The target was DRQ63_06755, a UPF0235 family protein from a gammaproteobacterium, possibly represented here by a single domain. Its site combined exposed strands, a neighbouring helix and the loop at the start of the chain. The binder was a nanobody, numbered sequentially rather than by an antibody scheme. All structures and effects on binding described here came from computation, not experiment.

Target sequence: MHRELPVTQKLLIAVRVSPRGSRSEIVGVKDGRLRIKTTAPPADGNANKDVIRQLAKAFKVPPSRVALKKGATGRNKTFLIDSPQVVPDWVREVVPGGGSPGPGS

Starting nanobody: QVQLQESGGGLVQPGGSLRLSCAASGTTFSRSAFGWYRQAPGKERELVASIFNSGFALYAESVEGRFTISRDNVKNTLYLQMNSLKPEDTAMYYCRDRDTGSWGQGTQVTVSS

Predicted starting complex, target first:
């Protein structure tokens, strides 16, 4: 727990989904977007559910506090996170080269 | 010592736009996370938007699609572009270096119908 967010605020985050990956994981940040791999196709409701699960885990909230707001069928998506308990450490780290640590990388 | 100076506030009509700036000195700007916060009279200070050194940004739902946070690591300046302003956006706006906890002195934004 390095930095706390206001627990009562609803926050929006921008995500870019890489579908049909070998595994589900949060990869890092690029161009202001959180990069997330899924194993499902991007237009599949299962891909959105997988991203919600990953975000809920990372921000330490139940999945019911994570909702898709924009981009249901595209790779660029916006998610709402209701009162996140933490900001994951990897959003603060600049990852030099490949093989750097992260929640799913 | 970290010093943060906000500017760009003012009086605007509903639907108008403002761009806030926050000039930073005495910090390693490119390595810090920054945020914009606001406080209306009689209310607690609330987060408006944050941007991290990775470029990751997050926003309060209340400003969805209307505000954009950005940073210029060459000029050591944080920005908040505010569009489609509403009377409820009226507040003192503060920038904050989230790594040191330092606050700027604030800039007043007033949206009057």
């Amino acid at each position: 727990m390095h930095r706390e967010l206001p627990v009562t605020q609803k926050l929006l985050i921008a995500v870019r989904v890489s579908p049909r990956g070998s595994r589900s994981e949060i990869v890092g940040v690029k161009d202001g977007r959180l990069r997330i791999k899924t194993t499902a196709p991007p237009a599949d409701g299962n891909a959105n559910k997988d991203v919600i699960r990953q975000l809920a885990k990372a921000f330490k909230v139940p999945p019911s506090r994570v909702a898709l707001k924009k981009g249901a069928t595209g790779r660029n998506k916006t998610f709402l996170i209701d009162s996140p308990q933490v900001v994951p450490d990897w959003v603060r780290e600049v990852v030099p080269g490949g093989g750097s640590p992260g929640p799913g990388s | 010592q970290v010093q943060l100076q906000e500017s760009g506030g003012g009086l605007v009509q509903p639907g108008g736009s403002l761009r806030l700036s926050c000039a930073a000195s005495g910090t390693t700007f490119s390595r810090s996370a920054f945020g914009w916060y606001r406080q209306a009279p009689g209310k607690e200070r609330e987060l408006v938007a944050s941007i991290f050194n990775s470029g990751f940004a997050l926003y309060a739902e209340s400003v969805e699609g209307r505000f954009t946070i950005s940073r210029d690591n060459v000029k050591n300046t944080l920005y908040l572009q505010m569009n489609s302003l509403k009377p409820e956006d009226t507040a003192m706006y503060y920038c904050r270096d989230r790594d040191t906890g330092s606050w700027g002195q604030g800039t007043q934004v007033t949206v009057s119908s």

In the starting model, the binder's CDR2 supplied much of the contact. Its Phe56 lay among target Ile13, Val29, Leu34 and Val91, its Phe52 rested on target Val87, Val91 and Arg92, and its Leu58 met target Leu11. Binder Tyr59 and Glu61 made backbone hydrogen bonds with the target strand at Leu12 and Lys10. Every edit below was in the binder, and each mutant was compared with the parent sequence, meaning the best design up to that point.

Phe56Tyr/Arg98Ser was predicted to be unfavorable for binding. The mutant could not be placed confidently on the target, so its contacts were unknown. Tyrosine brought a hydroxyl to a ring that had been surrounded by hydrophobic side chains, a plausible cost. Arg98, in CDR3, had only grazed target Glu4 and Leu5, but its loss could also have contributed.

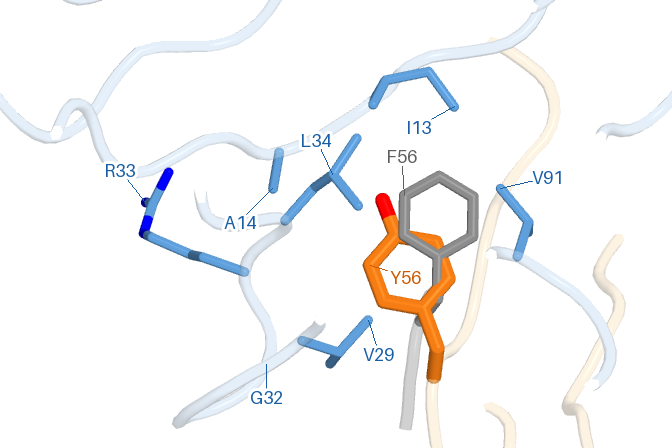
Phe56Tyr near target Ile13, Val29, Leu34 and Val91, with the old side chain gray, the new one orange and target residues blue. Only one of the repeated predictions is pictured each time, with dashes for its possible hydrogen bonds; only those that persist from model to model count as bonds in the text.

The binder bearing Phe56His/Ala57Gln was predicted to stick far worse than the parent sequence. No reliable pose emerged. Histidine offered a smaller, more polar ring to the same greasy patch, while glutamine added bulk where alanine had just brushed target Gly32. Either could have spoiled the fit.

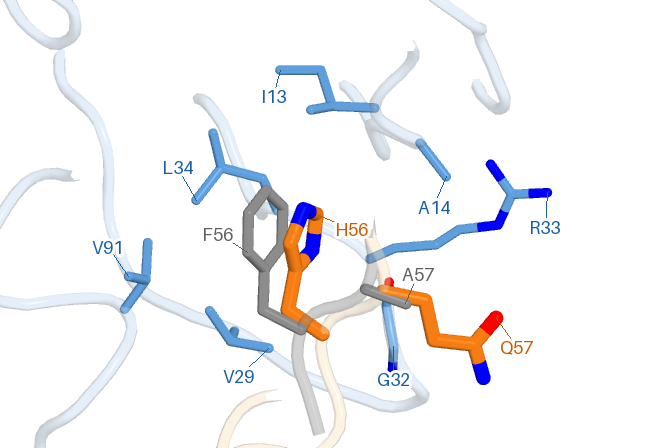
Phe56His/Ala57Gln laid onto the parent's pose, near target Ile13, Val29, Gly32 and Leu34.

In the Asn53Ile/Phe56Thr mutant, the modelled hold on the target was weaker, and its position was uncertain. Isoleucine could not supply the side-chain hydrogen bond that Asn53 had made to the backbone of target Arg92. Threonine was probably too short to cover the surface beneath Phe56.

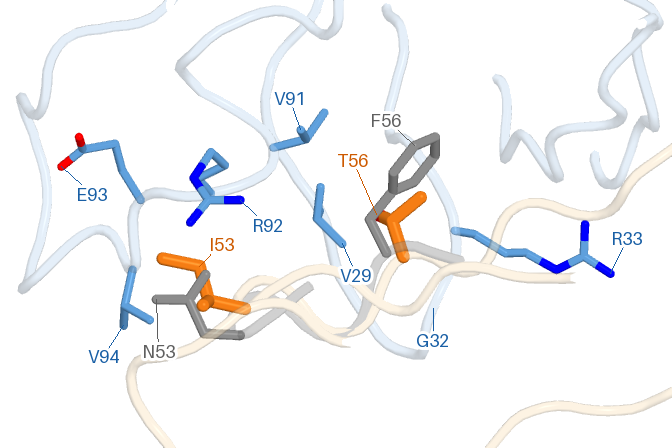
Asn53Ile/Phe56Thr laid onto the parent's pose, near target Val29, Val91 and Arg92.

Adding Ser54Thr/Arg98Asp was expected to make binding tighter. Threonine kept serine's hydrogen bond to the backbone of target Val91 and, with its extra methyl group, extended the packing from target Val29 to Val91, Arg92 and Glu93. Asp98 formed a salt bridge with target Arg3, and binder Tyr37 gained contact with target Pro6. Both edits looked useful, though their shares could not be separated. This mutant became the parent sequence.

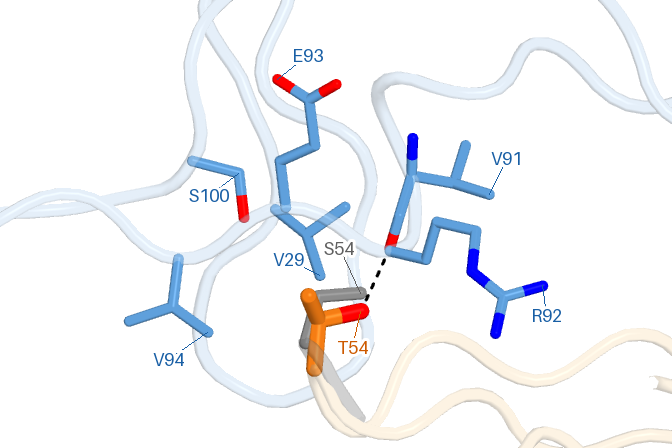
Ser54Thr beside target Val29, Val91, Arg92 and Glu93.

With Phe56Lys/Leu58Val, the computed affinity fell sharply, and no convincing complex formed. In the parent, Phe56 covered target Ile13, Val29 and Val91, and Leu58 also leaned on Ile13. Putting a charge into this hydrophobic cluster while shortening its neighbour probably undermined it.

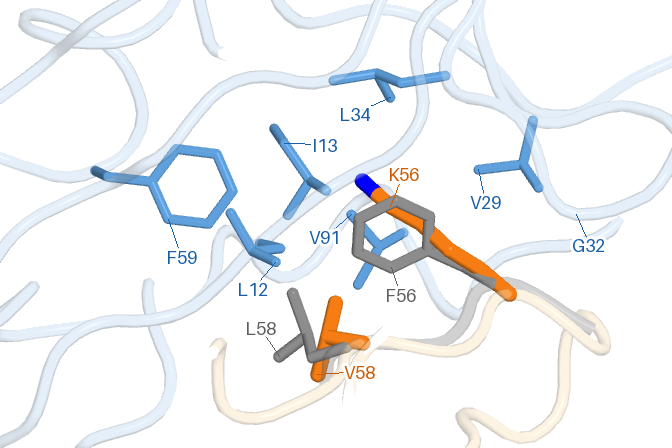
Phe56Lys/Leu58Val laid onto the parent's pose, near target Ile13, Val29 and Val91.

Phe56Trp/Asp99Tyr was strongly unfavorable in the prediction and left the pose unresolved. Tryptophan preserved aromatic character but may have been too large for the space phenylalanine occupied. Tyrosine also removed the charge behind Asp99's salt bridge to target Arg92, so ring size alone could not be blamed.

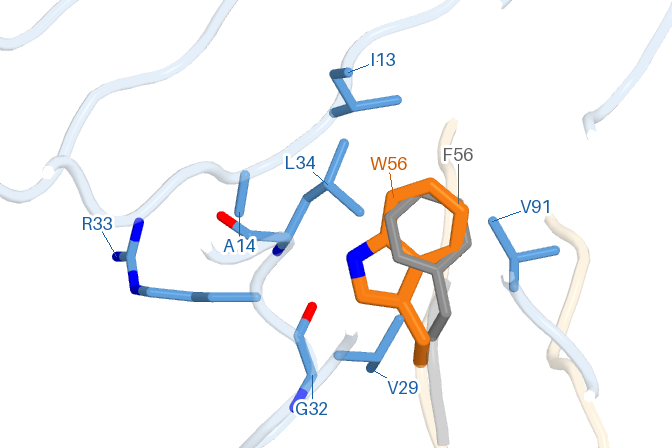
Phe56Trp laid onto the parent's pose, near target Ile13, Val29, Leu34 and Val91.

The binder carrying Phe52Asn/Phe56His was expected to stick much less well than the parent sequence. It found no dependable placement. The two phenylalanines had shared target Val91, with Phe52 also covering target Val87, and making both positions polar presumably left those valines without suitable partners.

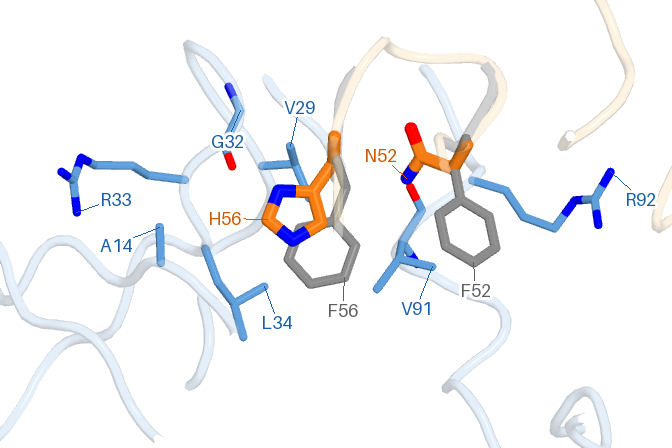
Phe52Asn/Phe56His laid onto the parent's pose, near target Val29, Leu34, Val91 and Arg92.

In the Ala57Thr/Asp98Gln mutant, the predicted hold was stronger. Thr57 remained only lightly engaged, brushing target Ile13 as well as Leu12 and Gly32. Gln98 gave up the salt bridge to target Arg3 and merely grazed His2. Binder Glu61 gained packing on target Lys10, while binder Tyr37 lost target Pro6. These contacts did not readily explain the gain, but they suggested that the Arg3 bridge was dispensable. Both edits were carried forward.

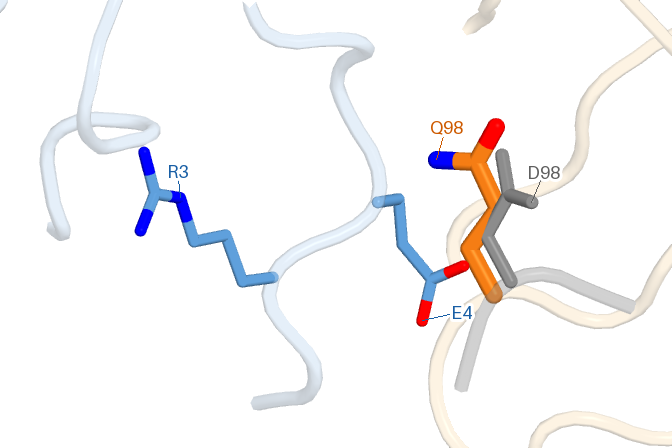
Asp98Gln near target Arg3 and Glu4.

Introducing Leu58Pro/Arg96Asn was predicted to make binding far weaker, with no trustworthy pose. Leu58 had packed against target Leu5 and Leu11, whereas Arg96 had no consistent target contact. Proline both shortened the hydrophobic reach and constrained the backbone, which may have disturbed the adjacent pairing of binder Tyr59 with target Leu12.

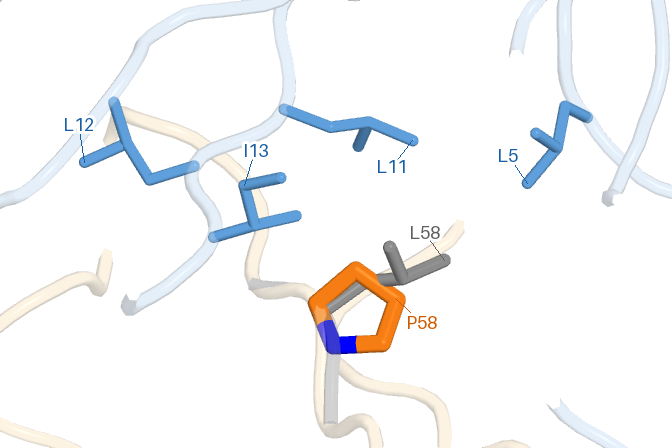
Leu58Pro laid onto the parent's pose, near target Leu5, Leu11, Leu12 and Ile13.

With Asn53Phe/Thr57Ser, the modelled affinity dropped steeply, and the binder's placement became uncertain. Asn53 had rested against target Arg92, where a rigid, bulky ring may have fitted less well than a polar side chain. Serine removed a methyl group from a position that had made only glancing contact.

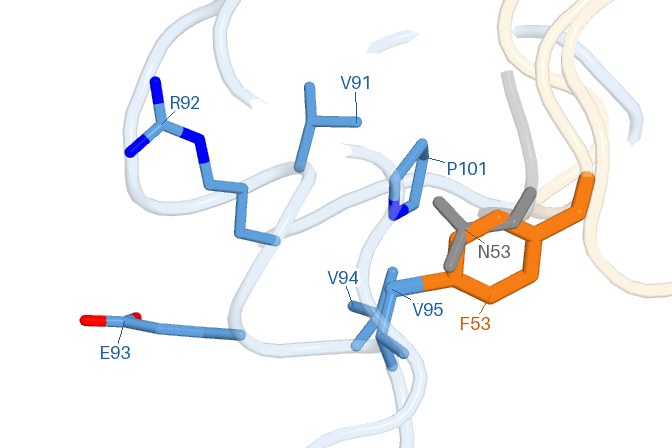
Asn53Phe near target Val91, Arg92, Glu93 and Val94.

Phe56Leu/Leu58Ile was computed to be unfavorable. Leu56 still met target Ile13, Val29, Leu34 and Val91 and added Arg33, but it lost the parent's contact with target Phe59. Ile58 kept target Leu11 and traded Leu5 for Ile13. Binder Thr54 also lost its packing on target Val91 and Arg92. Hydrophobic replacements thus preserved a bound pose, but apparently matched the surface less closely.

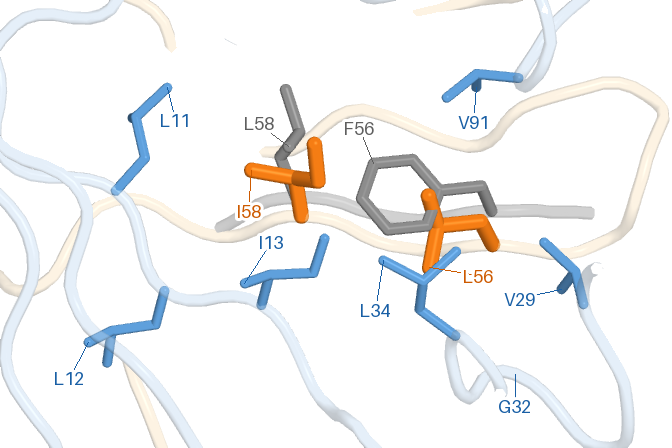
Phe56Leu/Leu58Ile against target Leu11, Ile13, Val29, Leu34 and Val91.

The binder bearing Phe52Leu/Asp99Arg was predicted to stick far worse than the parent sequence. Leu52 retained target Val91 but no longer reached Val87, and Arg99 only skimmed target Arg92, the aspartate's former salt-bridge partner. The pose shifted: binder Leu47 met target Val87, and binder Thr54 lost its hydrogen bond to target Val91 and its packing on Val91 and Arg92. This mutant alone could not show which edit moved it.

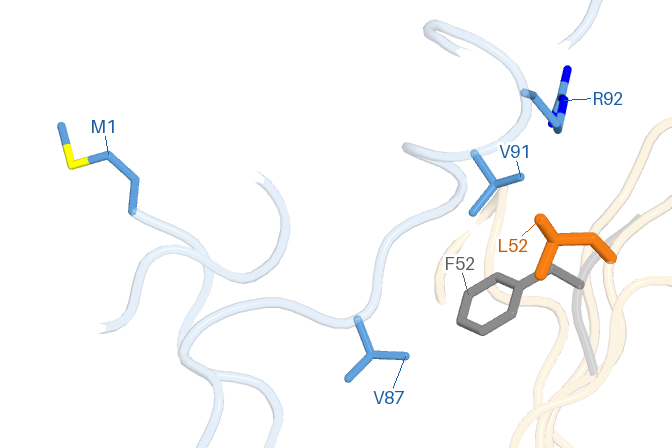
Phe52Leu near target Val87, Val91 and Arg92.

In the Thr54Lys/Tyr59Arg mutant, the expected hold was weaker. Lys54 packed only on target Glu93, giving up threonine's hydrogen bond and its other close contacts. Arg59 kept the bond to target Leu12, as a bond between backbones can survive a side-chain swap. The visible losses pointed to position 54, and new packing of binder Leu58 on target Ile13 did not compensate.

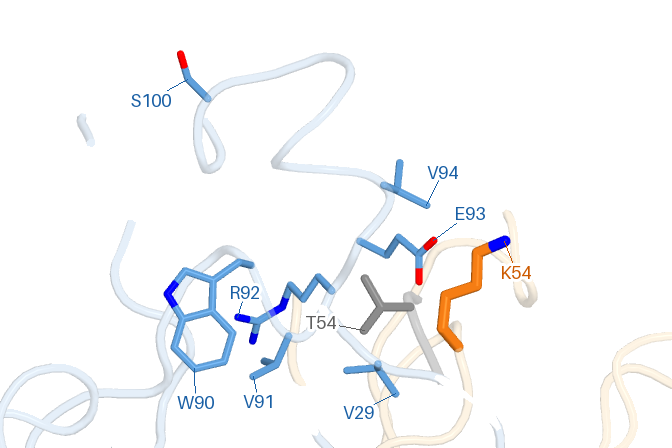
Thr54Lys near target Val29, Val91, Arg92 and Glu93.

Adding Thr54Val/Gln98His was predicted to weaken binding greatly, and no confident pose was found. Valine has nearly threonine's shape but lacks the hydroxyl that bonded to the backbone of target Val91. Since Gln98 had hardly engaged the target, that hydroxyl was the likelier loss, although the histidine could not be excluded.

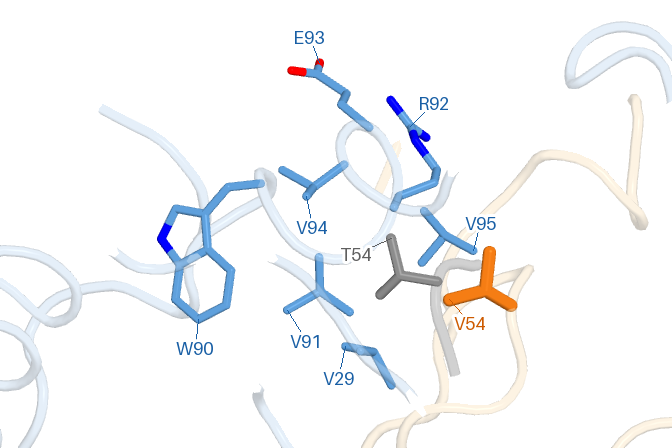
Thr54Val near target Val29, Val91, Arg92 and Glu93.

With Gly55Met/Phe56Val, the computed affinity fell a long way. Met55 packed on target Gly32, which glycine had only brushed, but Val56 kept just a faint contact with target Ile13. The binder shifted, and its Thr54 lost the hydrogen bond to target Val91 and the packing on Val29 and Arg92. Valine seemed too small to replace the ring, and methionine may have strained the loop.

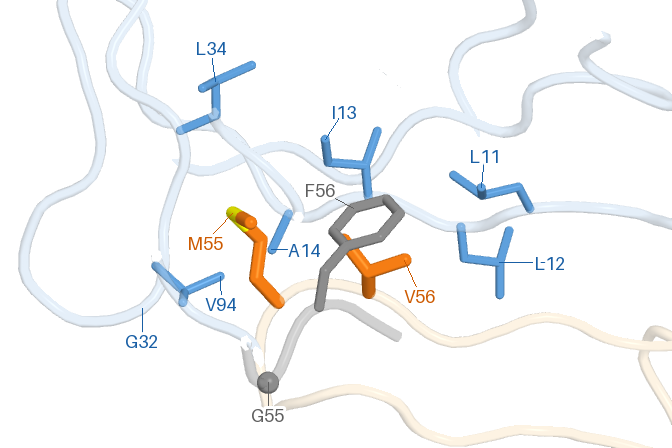
Gly55Met/Phe56Val near target Ile13, Gly32 and Leu34.

Asn53Ser/Thr54Asn was unfavorable for predicted binding. Ser53 made a hydrogen bond to the backbone of target Arg92 in place of asparagine's packing. Asn54, however, only grazed target Val29, Trp90, Val91 and Glu93 and made no hydrogen bond to Val91. Polarity alone appeared insufficient at position 54, where threonine's compact geometry probably mattered.

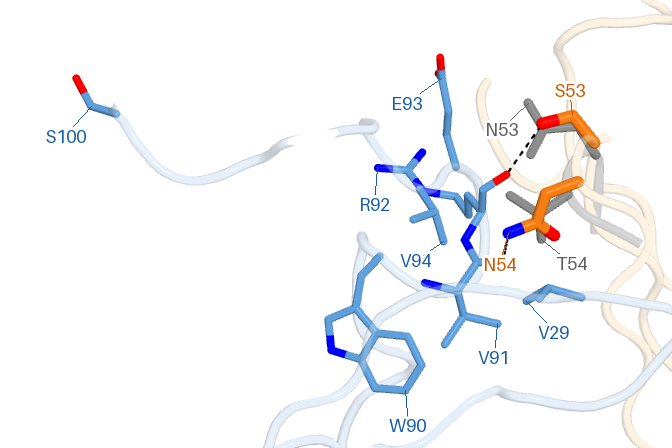
Asn53Ser/Thr54Asn near target Val29, Trp90, Val91, Arg92 and Glu93.

The binder carrying Phe52Leu/Gln98Lys was expected to stick far less well than the parent sequence. Leu52 again lost target Val87, and Lys98 made only slight contact with target Glu4. Binder Thr54 again lost its hydrogen bond to target Val91, and binder Glu61 lost its salt bridge to target Lys69. Seeing the same Thr54 defect with both Phe52Leu mutants suggested that the ring helped seat CDR2 against the helix.

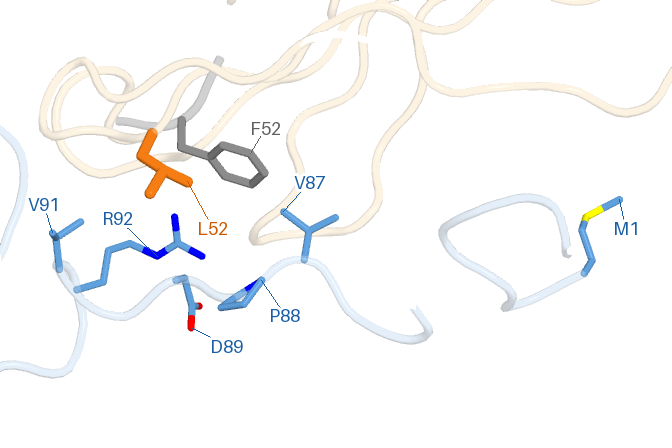
Phe52Leu near target Val87, Pro88, Val91 and Arg92.

In the Asn53Gln/Asp99Arg mutant, the modelled hold was stronger. Gln53 continued to pack on target Arg92, while Arg99 gave up the salt bridge there and made a backbone hydrogen bond to target His2. New backbone-to-backbone bonds joined binder Thr54 to target Val91 and binder Thr57 to target Gly32, although binder Glu61 lost its packing on target Lys10. A better-seated CDR2 may have explained the gain. The result also made Phe52Leu the likelier cause of the earlier loss involving Asp99Arg. This mutant became the parent sequence.

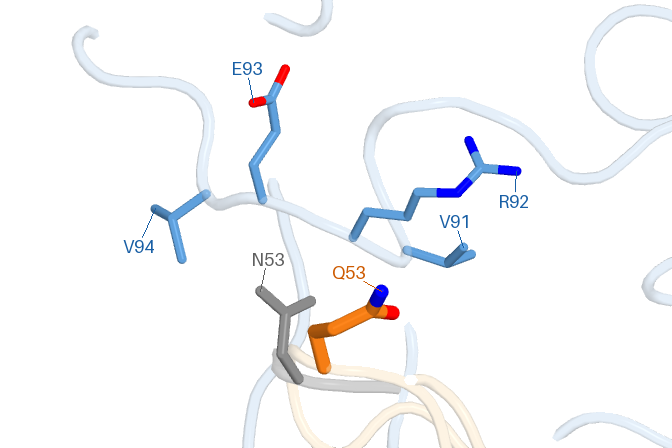
Asn53Gln beside target Val91, Arg92, Glu93 and Val94.

Introducing Phe52Val/Arg96Gly was predicted to make binding much weaker and gave no reliable complex. Valine probably could not span target Val87 and Val91 as phenylalanine had. In this parent, Arg96 also hydrogen-bonded to the backbone of target Arg3, which glycine had no side chain to reach.

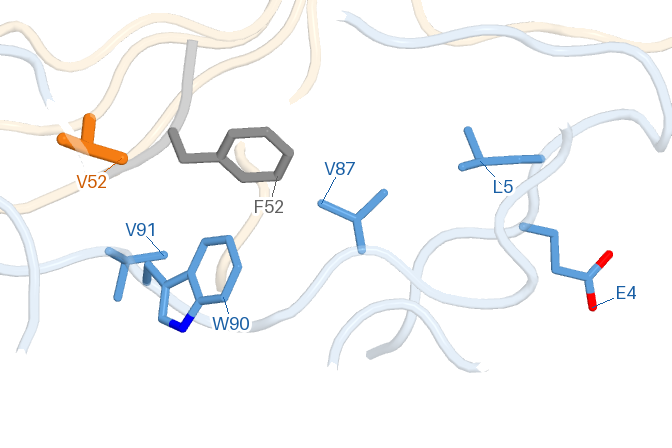
Phe52Val near target Val87, Trp90 and Val91.

The best design overall therefore carried Asn53Gln/Ser54Thr/Ala57Thr/Arg98Gln/Asp99Arg. Its predicted binding was far better than that of the starting nanobody, and its interface was modelled with confidence.

Final nanobody: QVQLQESGGGLVQPGGSLRLSCAASGTTFSRSAFGWYRQAPGKERELVASIFQTGFTLYAESVEGRFTISRDNVKNTLYLQMNSLKPEDTAMYYCRDQRTGSWGQGTQVTVSS

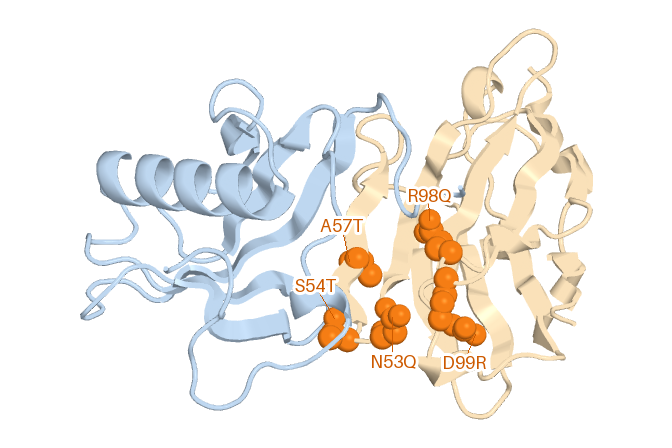
The whole final complex, with the target pale blue, the binder pale orange and side chains that differ from the start shown as orange spheres.

The predictions favored a binder built around CDR2, with the caution that edits always came in pairs. They favored phenylalanine at binder position 56, covering target Ile13, Val29, Leu34, Phe59 and Val91, and another at 52, spanning target Val87 and Val91. Between them, position 54 was best served by threonine, which combined close packing with a hydroxyl for the backbone of target Val91. Leucine at 58 suited target Leu5 and Leu11, and a polar residue such as glutamine at 53 suited target Arg92.

Around this core, the favored model kept backbone bonds from binder Leu47, Thr57, Tyr59 and Glu61 to target Gln9, Gly32, Leu12 and Lys10, respectively. Binder Glu61 and Glu64 supplied negative charge for target Lys69 and Lys70. CDR3 lay along the start of the target chain and seemed more adaptable, since salt bridges from positions 98 and 99 were both given up in improving mutants. The changes to avoid, on these predictions, were smaller, larger or more polar replacements for Phe56, smaller ones for Phe52, proline at 58, and anything at 54 that sacrificed the small hydroxyl-bearing side chain.